Client: A histidine on a target helix sits in this binding site, near several acidic side chains. The target is a bacterial HicA family toxin from a type II toxin-antitoxin system, and the binder is an antibody Fv.

The target sequence is: MSRLPAVSARMMIKFLEHLGFTKSRQRGSHIFFRHPDGRTATIPDHLGEDLGRGIMNKILHDADVKREVFLDWLKKKKSSD

The starting binder is: VH: QVQLLESGAELARPGASVKLSCKASGYSSTKHAIQWVRQRPGQGLEWIGAINPENGKPRYSQKFKGKATLTADTSSSTASMQLSSLASEDSAVYYCARATFMTDYWGQGTSVTVSS VL: DIQMTQSPSSLSASLGGKVTITCKANQDIRKFLAWYQHKPGKGPRLLIYYGKFLSSGISSRFSGSGSGRDYSFSISNLEPEDAATYYCLQTGSELYTFGGGTKLEIK

Co-folded model of the target and the binder:
Amino acid sequence: MSRLPAVSARMMIKFLEHLGFTKSRQRGSHIFFRHPDGRTATIPDHLGEDLGRGIMNKILHDADVKREVFLDWLKKKKSSD
Amino acid sequence: QVQLLESGAELARPGASVKLSCKASGYSSTKHAIQWVRQRPGQGLEWIGAINPENGKPRYSQKFKGKATLTADTSSSTASMQLSSLASEDSAVYYCARATFMTDYWGQGTSVTVSS
Amino acid sequence: DIQMTQSPSSLSASLGGKVTITCKANQDIRKFLAWYQHKPGKGPRLLIYYGKFLSSGISSRFSGSGSGRDYSFSISNLEPEDAATYYCLQTGSELYTFGGGTKLEIK
Repeated sequence: MSRLPAVSARMMIKFLEHLGFTKSRQRGSHIFFRHPDGRTATIPDHLGEDLGRGIMNKILHDADVKREVFLDWLKKKKSSD
Repeated sequence: QVQLLESGAELARPGASVKLSCKASGYSSTKHAIQWVRQRPGQGLEWIGAINPENGKPRYSQKFKGKATLTADTSSSTASMQLSSLASEDSAVYYCARATFMTDYWGQGTSVTVSS
Repeated sequence: DIQMTQSPSSLSASLGGKVTITCKANQDIRKFLAWYQHKPGKGPRLLIYYGKFLSSGISSRFSGSGSGRDYSFSISNLEPEDAATYYCLQTGSELYTFGGGTKLEIK
């Protein structure tokens, strides 16, 4: 299992949207996401900073998605650039 | 360990209604919608719908709109499905499961038999 | 509702052989496709999720691939316990859809 790379809040937002989450509200730097099946996740968007691994792991856990799904998506996203 | 326990077998007459239940245990989260699936004798699996237990909002496949009604009670960790206007075609085994793209947790199935 | 076309509806294969089953969606499901094994008297068993990842405890004899609308599932080195009905399930929309199923017999 590969180590989680550093990613921006913007990239994590794109991944949540890929999973079917949509932005429900924002409070300060925190963006709240909701999935139609009831799952929620929160992304801290501090401009110019990558997300810490602890926060990334919490987002993936709240989204109920395994790390391997995110890593596979990320590889495809980067290769299409 | 996550378990989904379904209610017992139902025998009903045409035109009646039945209510099936699915009780979740082994996890404290209400993050997971519960889906319902049926299998008629000699037929494949059919997806009926799912319910978000946090807000009680159901979703139905087009085929089961008006046939199935999904509800959820978070205080008892129980999802329910009412089948209305029963016909012989509704005789089947009905399963509940967590509704995620990675679900591995299924109930044992509830048999519904509709006969005159 | 997204339509799923699963092929073939049945097949027979020899022990130690390999089989391949396909599912095609009528729209892009973005790899949100699972493969299930279903045996009489038991609930469905998740084999593959997100098009290609093995569920916990599932043999690497099972594999999946595909993207967009076209997905494949294979079983290599067939064993007697592989006799079952196999289903794809699309989870790319709010409303899920099973394929029609493939009954596998081991001869």

How does it sit?

Consultant: All structures here are model-generated, and the binding effects are predicted from them, not measured. Numbering runs sequentially along each chain, with HC and LC marking the binder's heavy and light chains. The HC loops reach target Pro36, Asp37 and the stretch from Asp64 to Lys66. The LC mainly covers that histidine, His18, with Leu19, Glu68, Val69 and Asp72, all on target helices. Each variant is compared with the parent, the best design so far.

Client: What does LC Tyr49His do?

Consultant: The variant is far less likely to bind, by the model. The framework tyrosine hydrogen-bonds to target Glu68, whereas the shorter histidine rests against Lys66. HC Phe101 also loses target Val69, and LC Lys31 its salt bridge to Asp72, so the damage may reflect a wider shift of the interface.

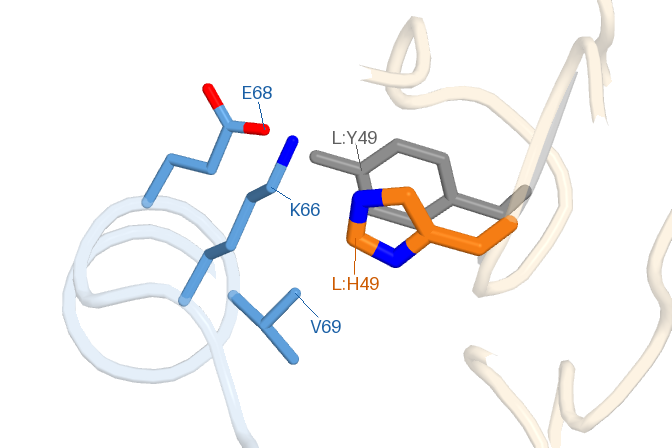
LC Tyr49His is shown near target Lys66, Glu68 and Val69, with the old side chain gray, the new one orange and target residues blue. Dashes in these pictures mark polar contacts in a single prediction; the description keeps to bonds found in a majority of the models.

Client: How about HC Lys31Glu with LC Lys31Asn?

Consultant: The pair is predicted to be harmful. HC position 31 only grazes the target around Asp37 to Arg39, before and after. The neutral LC asparagine gives up lysine's salt bridge to target Asp72. That seems the likelier cause, though the mutations are not separated.

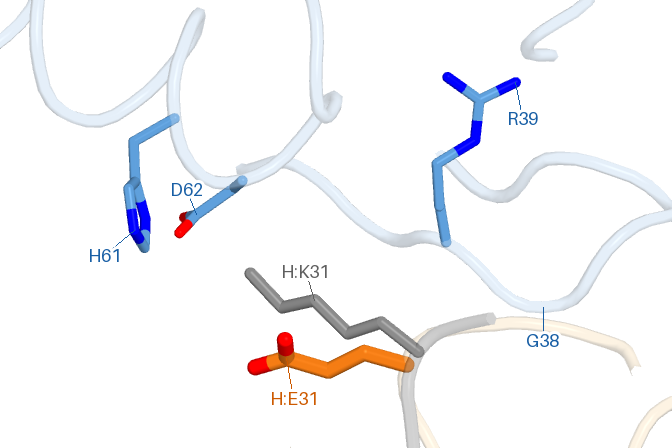
HC Lys31Glu is shown with target Gly38, Arg39, His61 and Asp62.

Client: And HC Glu54Gly with LC Phe32Leu?

Consultant: This variant is more likely to bind, by the model, and becomes the parent. Glycine surrenders a salt bridge to target Arg34, while leucine keeps the ring's contact with Leu19 but not with His18. HC Arg59 now lies against target Pro36. The smaller residues may let the antibody seat better, but neither can be credited alone.

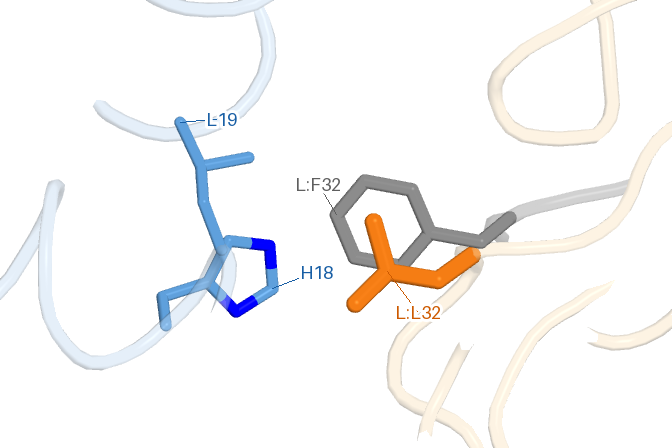
LC Phe32Leu is shown beside target His18 and Leu19.

Client: What comes of HC His32Tyr?

Consultant: It is predicted to be harmless, with no clear gain, so the parent stays. Both rings lie against target Arg39 and Asp64. Tyrosine adds a hydrogen bond to Asp64, which perhaps only repays the cost of displacing water from the carboxylate.

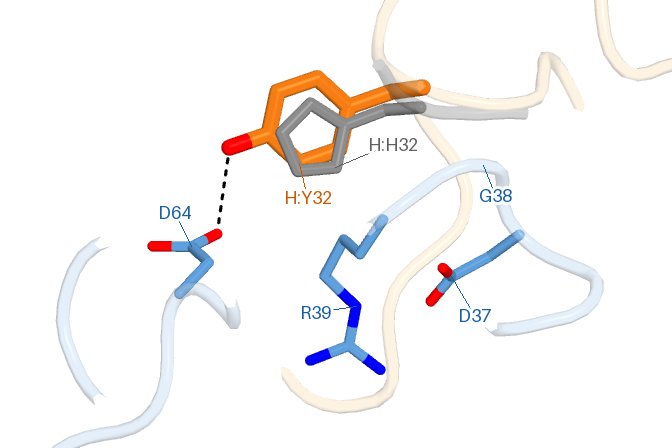
HC His32Tyr is shown with target Asp37, Gly38, Arg39 and Asp64.

Client: Suppose HC Phe101Trp comes with LC Leu32Phe?

Consultant: Together they leave the antibody less likely to bind, by the model. Tryptophan trades target Leu19 for Val65 and Val69, the restored LC phenylalanine touches His18 as well as Leu19, and LC Tyr49 loses Val69. Enlarging both residues may crowd this hydrophobic patch, although either could be responsible.

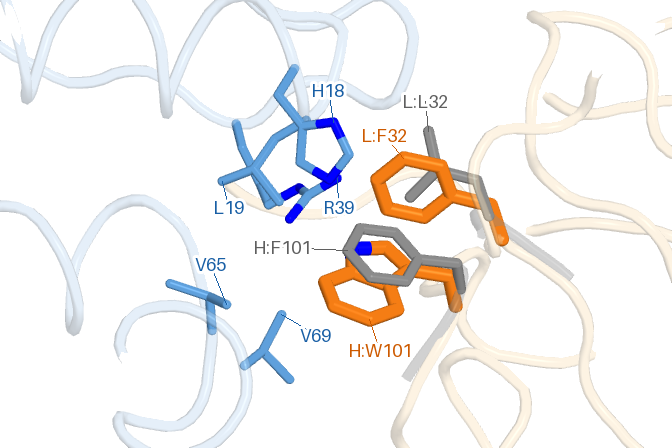
HC Phe101Trp and LC Leu32Phe are shown with target His18, Leu19, Val65 and Val69.

Client: What about HC Phe101Leu?

Consultant: The prediction is that it is harmless, and the parent is unchanged. Phenylalanine touches target Leu19, while leucine makes no lasting contact. The ring apparently contributes little in this parent.

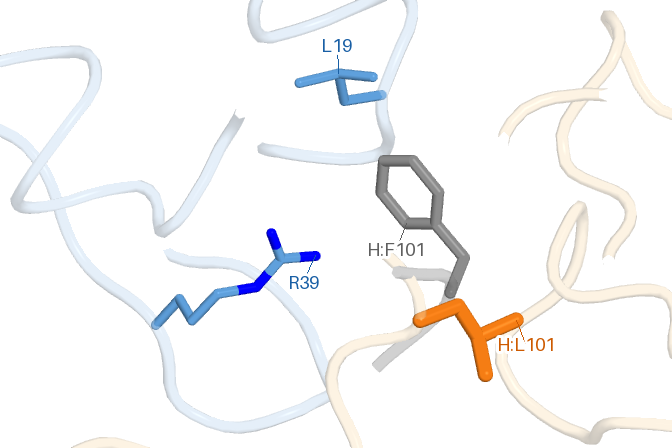
HC Phe101Leu is shown near target Leu19 and Arg39.

Client: How does LC Phe53Arg fare?

Consultant: It is predicted to be harmful. The ring spreads over target Glu68, Val69 and Asp72. Arginine keeps Glu68 and forms a salt bridge to Asp72, but leaves Val69. LC Lys31 and Lys52 lose their own bridges to Asp72, and LC Tyr49 its bond to Glu68. The extra positive charge seems to compete for an aspartate that already has partners.

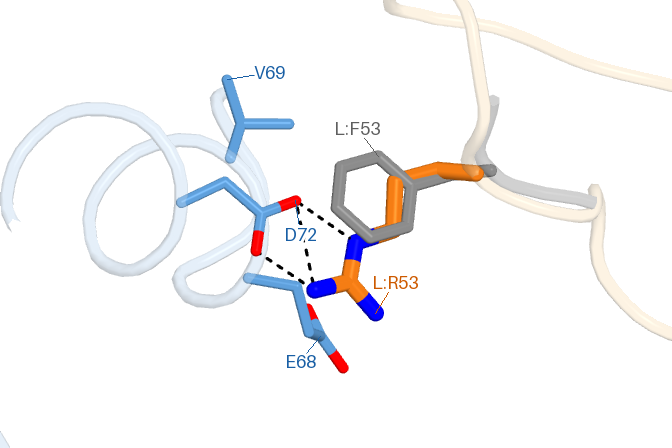
LC Phe53Arg is shown against target Glu68, Val69 and Asp72.

Client: And HC Arg59Lys together with LC Phe53Leu?

Consultant: By the model, that variant is less likely to bind. Lysine preserves the hydrogen bond to the backbone of target Pro36, but no longer nestles against the proline. Leucine covers target Glu68 and Val69 without reaching Asp72, and LC Tyr49 loses its bond to Glu68. Despite new contacts from HC His32 and LC Tyr50, losing a broad, flat group at either position could explain the result.

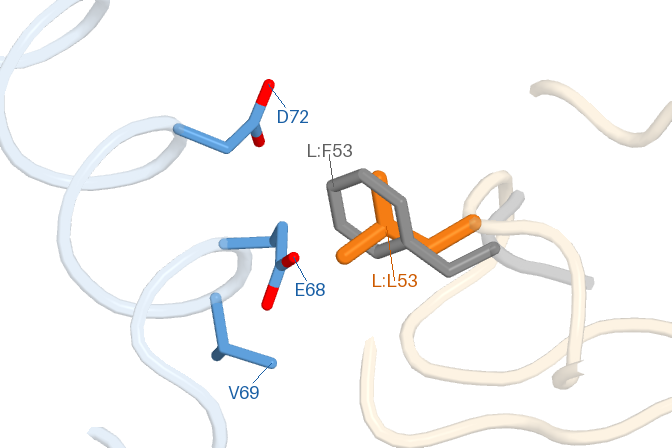
LC Phe53Leu is shown with target Glu68, Val69 and Asp72.

Client: What happens with HC Met102Arg?

Consultant: This mutation is predicted to be helpful and is carried forward. Methionine simply touches target Val65. Arginine forms a salt bridge with Asp64, adds hydrogen bonds involving the backbone, and lies along Lys66. Its neighbors HC Phe101 and Thr103 engage Asp64 too. Anchoring the CDR-H3 loop on this aspartate appears to outweigh both the like charge of Lys66 and LC Tyr49's lost contacts with Glu68 and Val69.

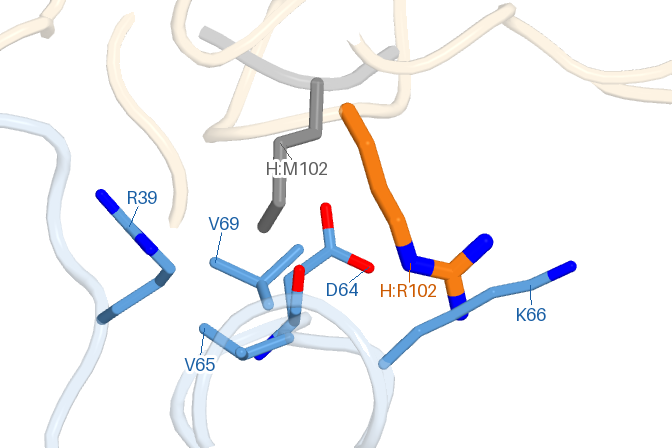
HC Met102Arg is shown with target Arg39, Asp64, Val65, Lys66 and Val69.

Client: In the same loop, what of HC Thr100Asp?

Consultant: The model makes it less likely to bind. Threonine contacts target Arg39 and hydrogen-bonds to Asp64. Aspartate loses those interactions and puts a negative charge beside Asp64. Repulsion probably unsettles the loop, since HC Phe101 leaves Asp64 and the backbone of HC Arg102 loses its bond there.

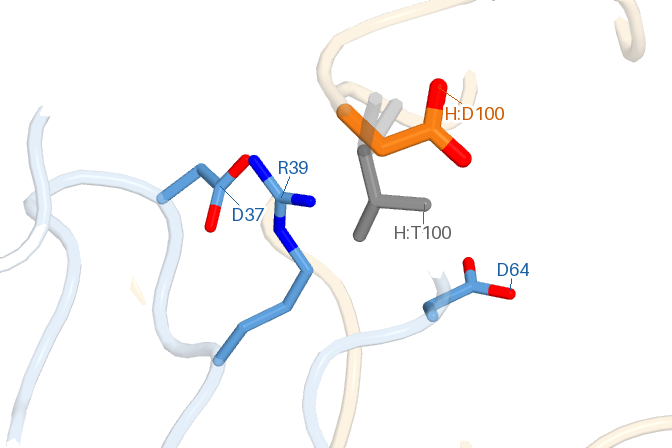
HC Thr100Asp is shown near target Asp37, Arg39 and Asp64.

Client: Over on the other chain, LC Arg30Glu?

Consultant: That is predicted to be harmful. Arginine lies against target His18 and hydrogen-bonds to its backbone. Glutamate still touches and bonds to the histidine, but the backbone interactions disappear. Its side chain cannot donate a hydrogen bond to a carbonyl, and its charge may sit poorly near target Glu17.

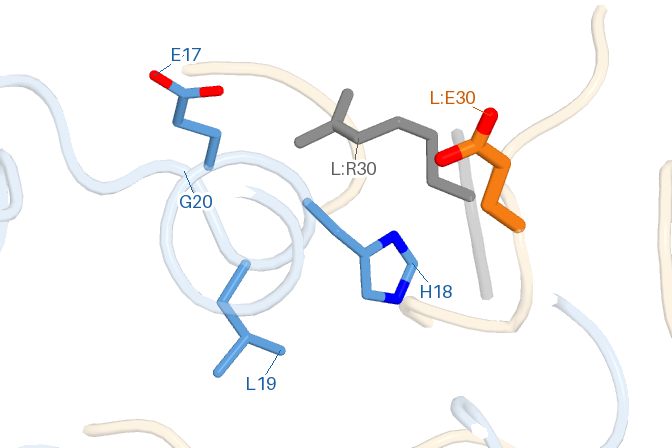
LC Arg30Glu is shown with target Glu17, His18, Leu19 and Gly20.

Client: What does HC Ala99Trp give?

Consultant: It gives a variant that is more likely to bind, by the model, and this is the new parent. Alanine and tryptophan both merely brush target Asp37, so the contacts do not explain the gain. The large ring might brace CDR-H3 from within the antibody, but that is conjecture.

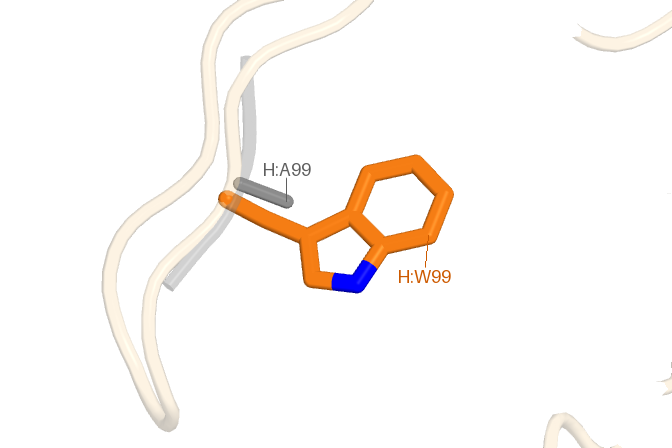
HC Ala99Trp is shown, with no target residue close enough to be drawn.

Client: And HC Asn52Met?

Consultant: It is predicted to be harmless but no better, and is not kept. Asparagine skims the target from His35 to Gly38. Methionine settles against Gly38 while HC His32 loses Gly38 and Arg39, which looks like an even trade.

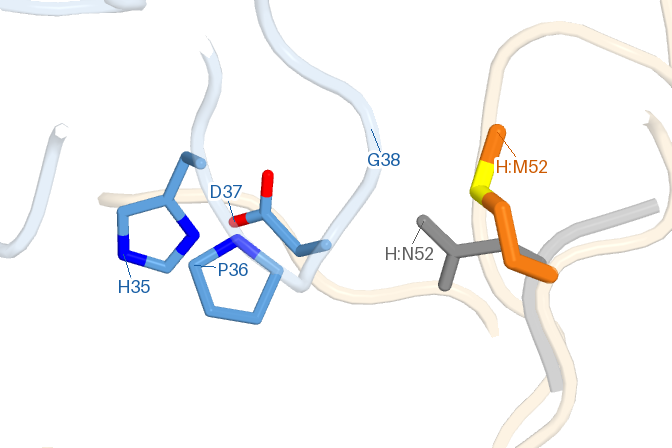
HC Asn52Met is shown beside target His35, Pro36, Asp37 and Gly38.

Client: What is the effect of HC Arg102Leu?

Consultant: The predicted effect is very harmful. Leucine retains contact with target Lys66 but none of arginine's bonds to Asp64. HC Phe101 also loses target Leu19, and new hydrogen bonds elsewhere do not compensate. Since methionine also ranks below arginine, this position seems to need charge and hydrogen bonding beyond hydrophobic bulk.

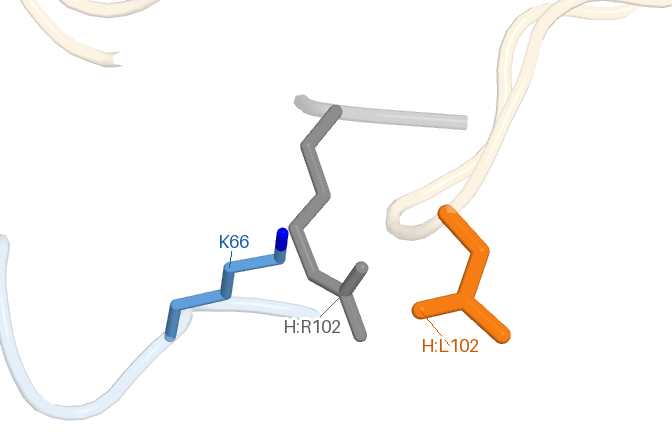
HC Arg102Leu is shown near target Lys66, with the old binder overlaid on the new pose.

Client: How about HC Ser28Asp?

Consultant: The variant is about as likely to bind as the parent, by the model, and the parent stays. Neither residue holds on to the target, which probably explains why the charge is tolerated. HC His32 and LC Arg30 shed some packing at no evident cost.

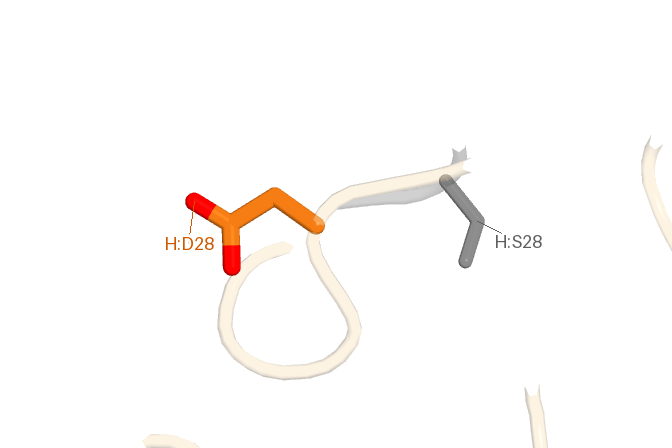
HC Ser28Asp is shown without any target residue near enough to appear.

Client: What if HC Phe101Trp is combined with LC Tyr49Arg?

Consultant: The combination is much less likely to bind, by the model. Tryptophan keeps target Asp64 and Val69 but exchanges Leu19 and Val65 for Lys66. The LC tyrosine only lightly touches target Lys66, Glu68 and Val69, and arginine finds no stable partner. HC Thr100 also loses its bond to Asp64. Both positions have featured in other setbacks, so the blame cannot be assigned to one.

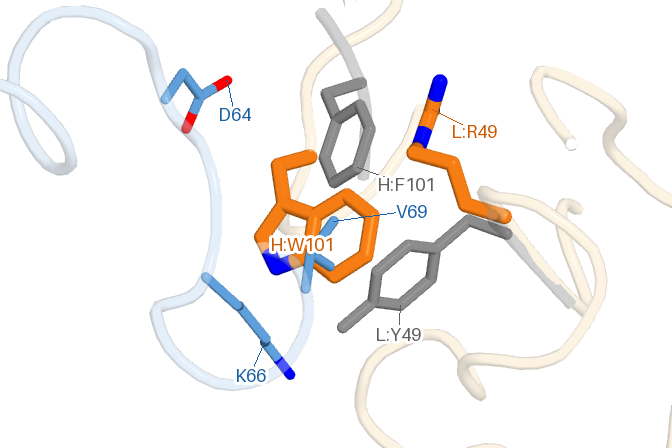
HC Phe101Trp and LC Tyr49Arg are shown with target Asp64, Lys66 and Val69, the old binder superimposed on the new pose.

Client: What about LC Lys31Arg?

Consultant: This swap is predicted to be harmless, though it earns no place in the parent. Either residue forms a salt bridge with target Asp72 while sitting near the like charge of Lys76. The positive charge seems to matter more than the shape carrying it.

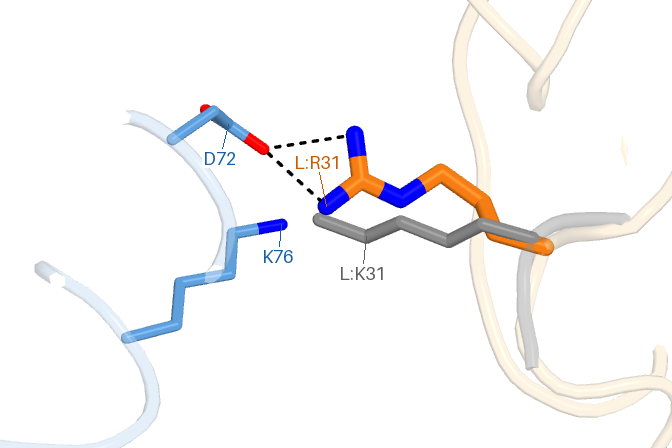
LC Lys31Arg is shown with target Asp72 and Lys76.

Client: And LC Phe53Tyr?

Consultant: It too is predicted to be harmless, and the parent stands. The ring still covers target Glu68 and Val69. Its hydroxyl hydrogen-bonds to Asp72 while LC Lys52 loses its salt bridge there, so one interaction apparently replaces another.

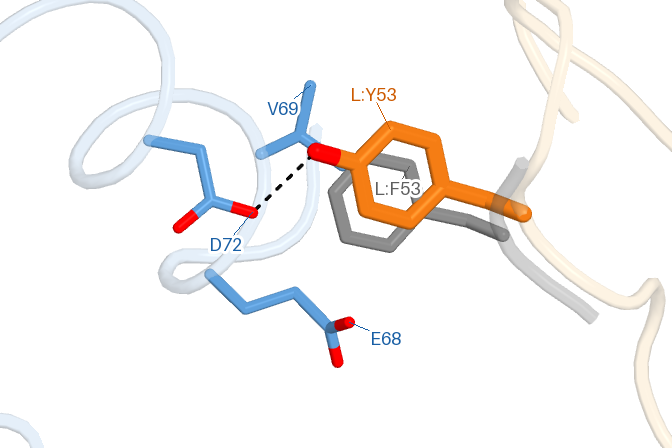
LC Phe53Tyr is shown against target Glu68, Val69 and Asp72.

Client: Which design comes out best overall?

Consultant: The one carrying HC Glu54Gly, Ala99Trp and Met102Arg with LC Phe32Leu. By the model, it is far more likely to bind than the start, and its interface is confidently predicted.

Its sequence is: VH: QVQLLESGAELARPGASVKLSCKASGYSSTKHAIQWVRQRPGQGLEWIGAINPGNGKPRYSQKFKGKATLTADTSSSTASMQLSSLASEDSAVYYCARWTFRTDYWGQGTSVTVSS VL: DIQMTQSPSSLSASLGGKVTITCKANQDIRKLLAWYQHKPGKGPRLLIYYGKFLSSGISSRFSGSGSGRDYSFSISNLEPEDAATYYCLQTGSELYTFGGGTKLEIK

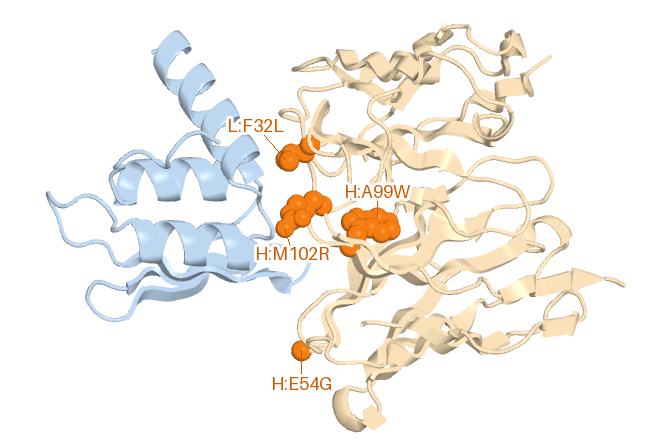
The whole final complex is shown with the target pale blue, the binder pale orange and side chains that differ from the start as orange spheres.

Client: So what does this target want from a binder?

Consultant: The predictions favor surrounding target Asp64 with a positive charge and hydrogen-bond donors, here HC Arg102, Thr100 and Thr103. Target Asp72 suits the basic residues at LC 31 and 52, with a phenylalanine or tyrosine at LC 53 covering Glu68 and Val69. The favored designs keep arginine at LC 30 for target His18 and at HC 59 for Pro36. They meet target Leu19 with moderately sized hydrophobic residues at LC 32 and HC 101. Tryptophan is favored at HC 99 and tyrosine at LC 49, although direct contacts do not fully explain either.

The predictions argue against acidic residues at HC 100 or LC 30, a purely hydrophobic side chain at HC 102, and arginine at LC 53, where it appears to displace existing salt bridges. Tryptophan at HC 101 is also suspect, though it only appears alongside other mutations.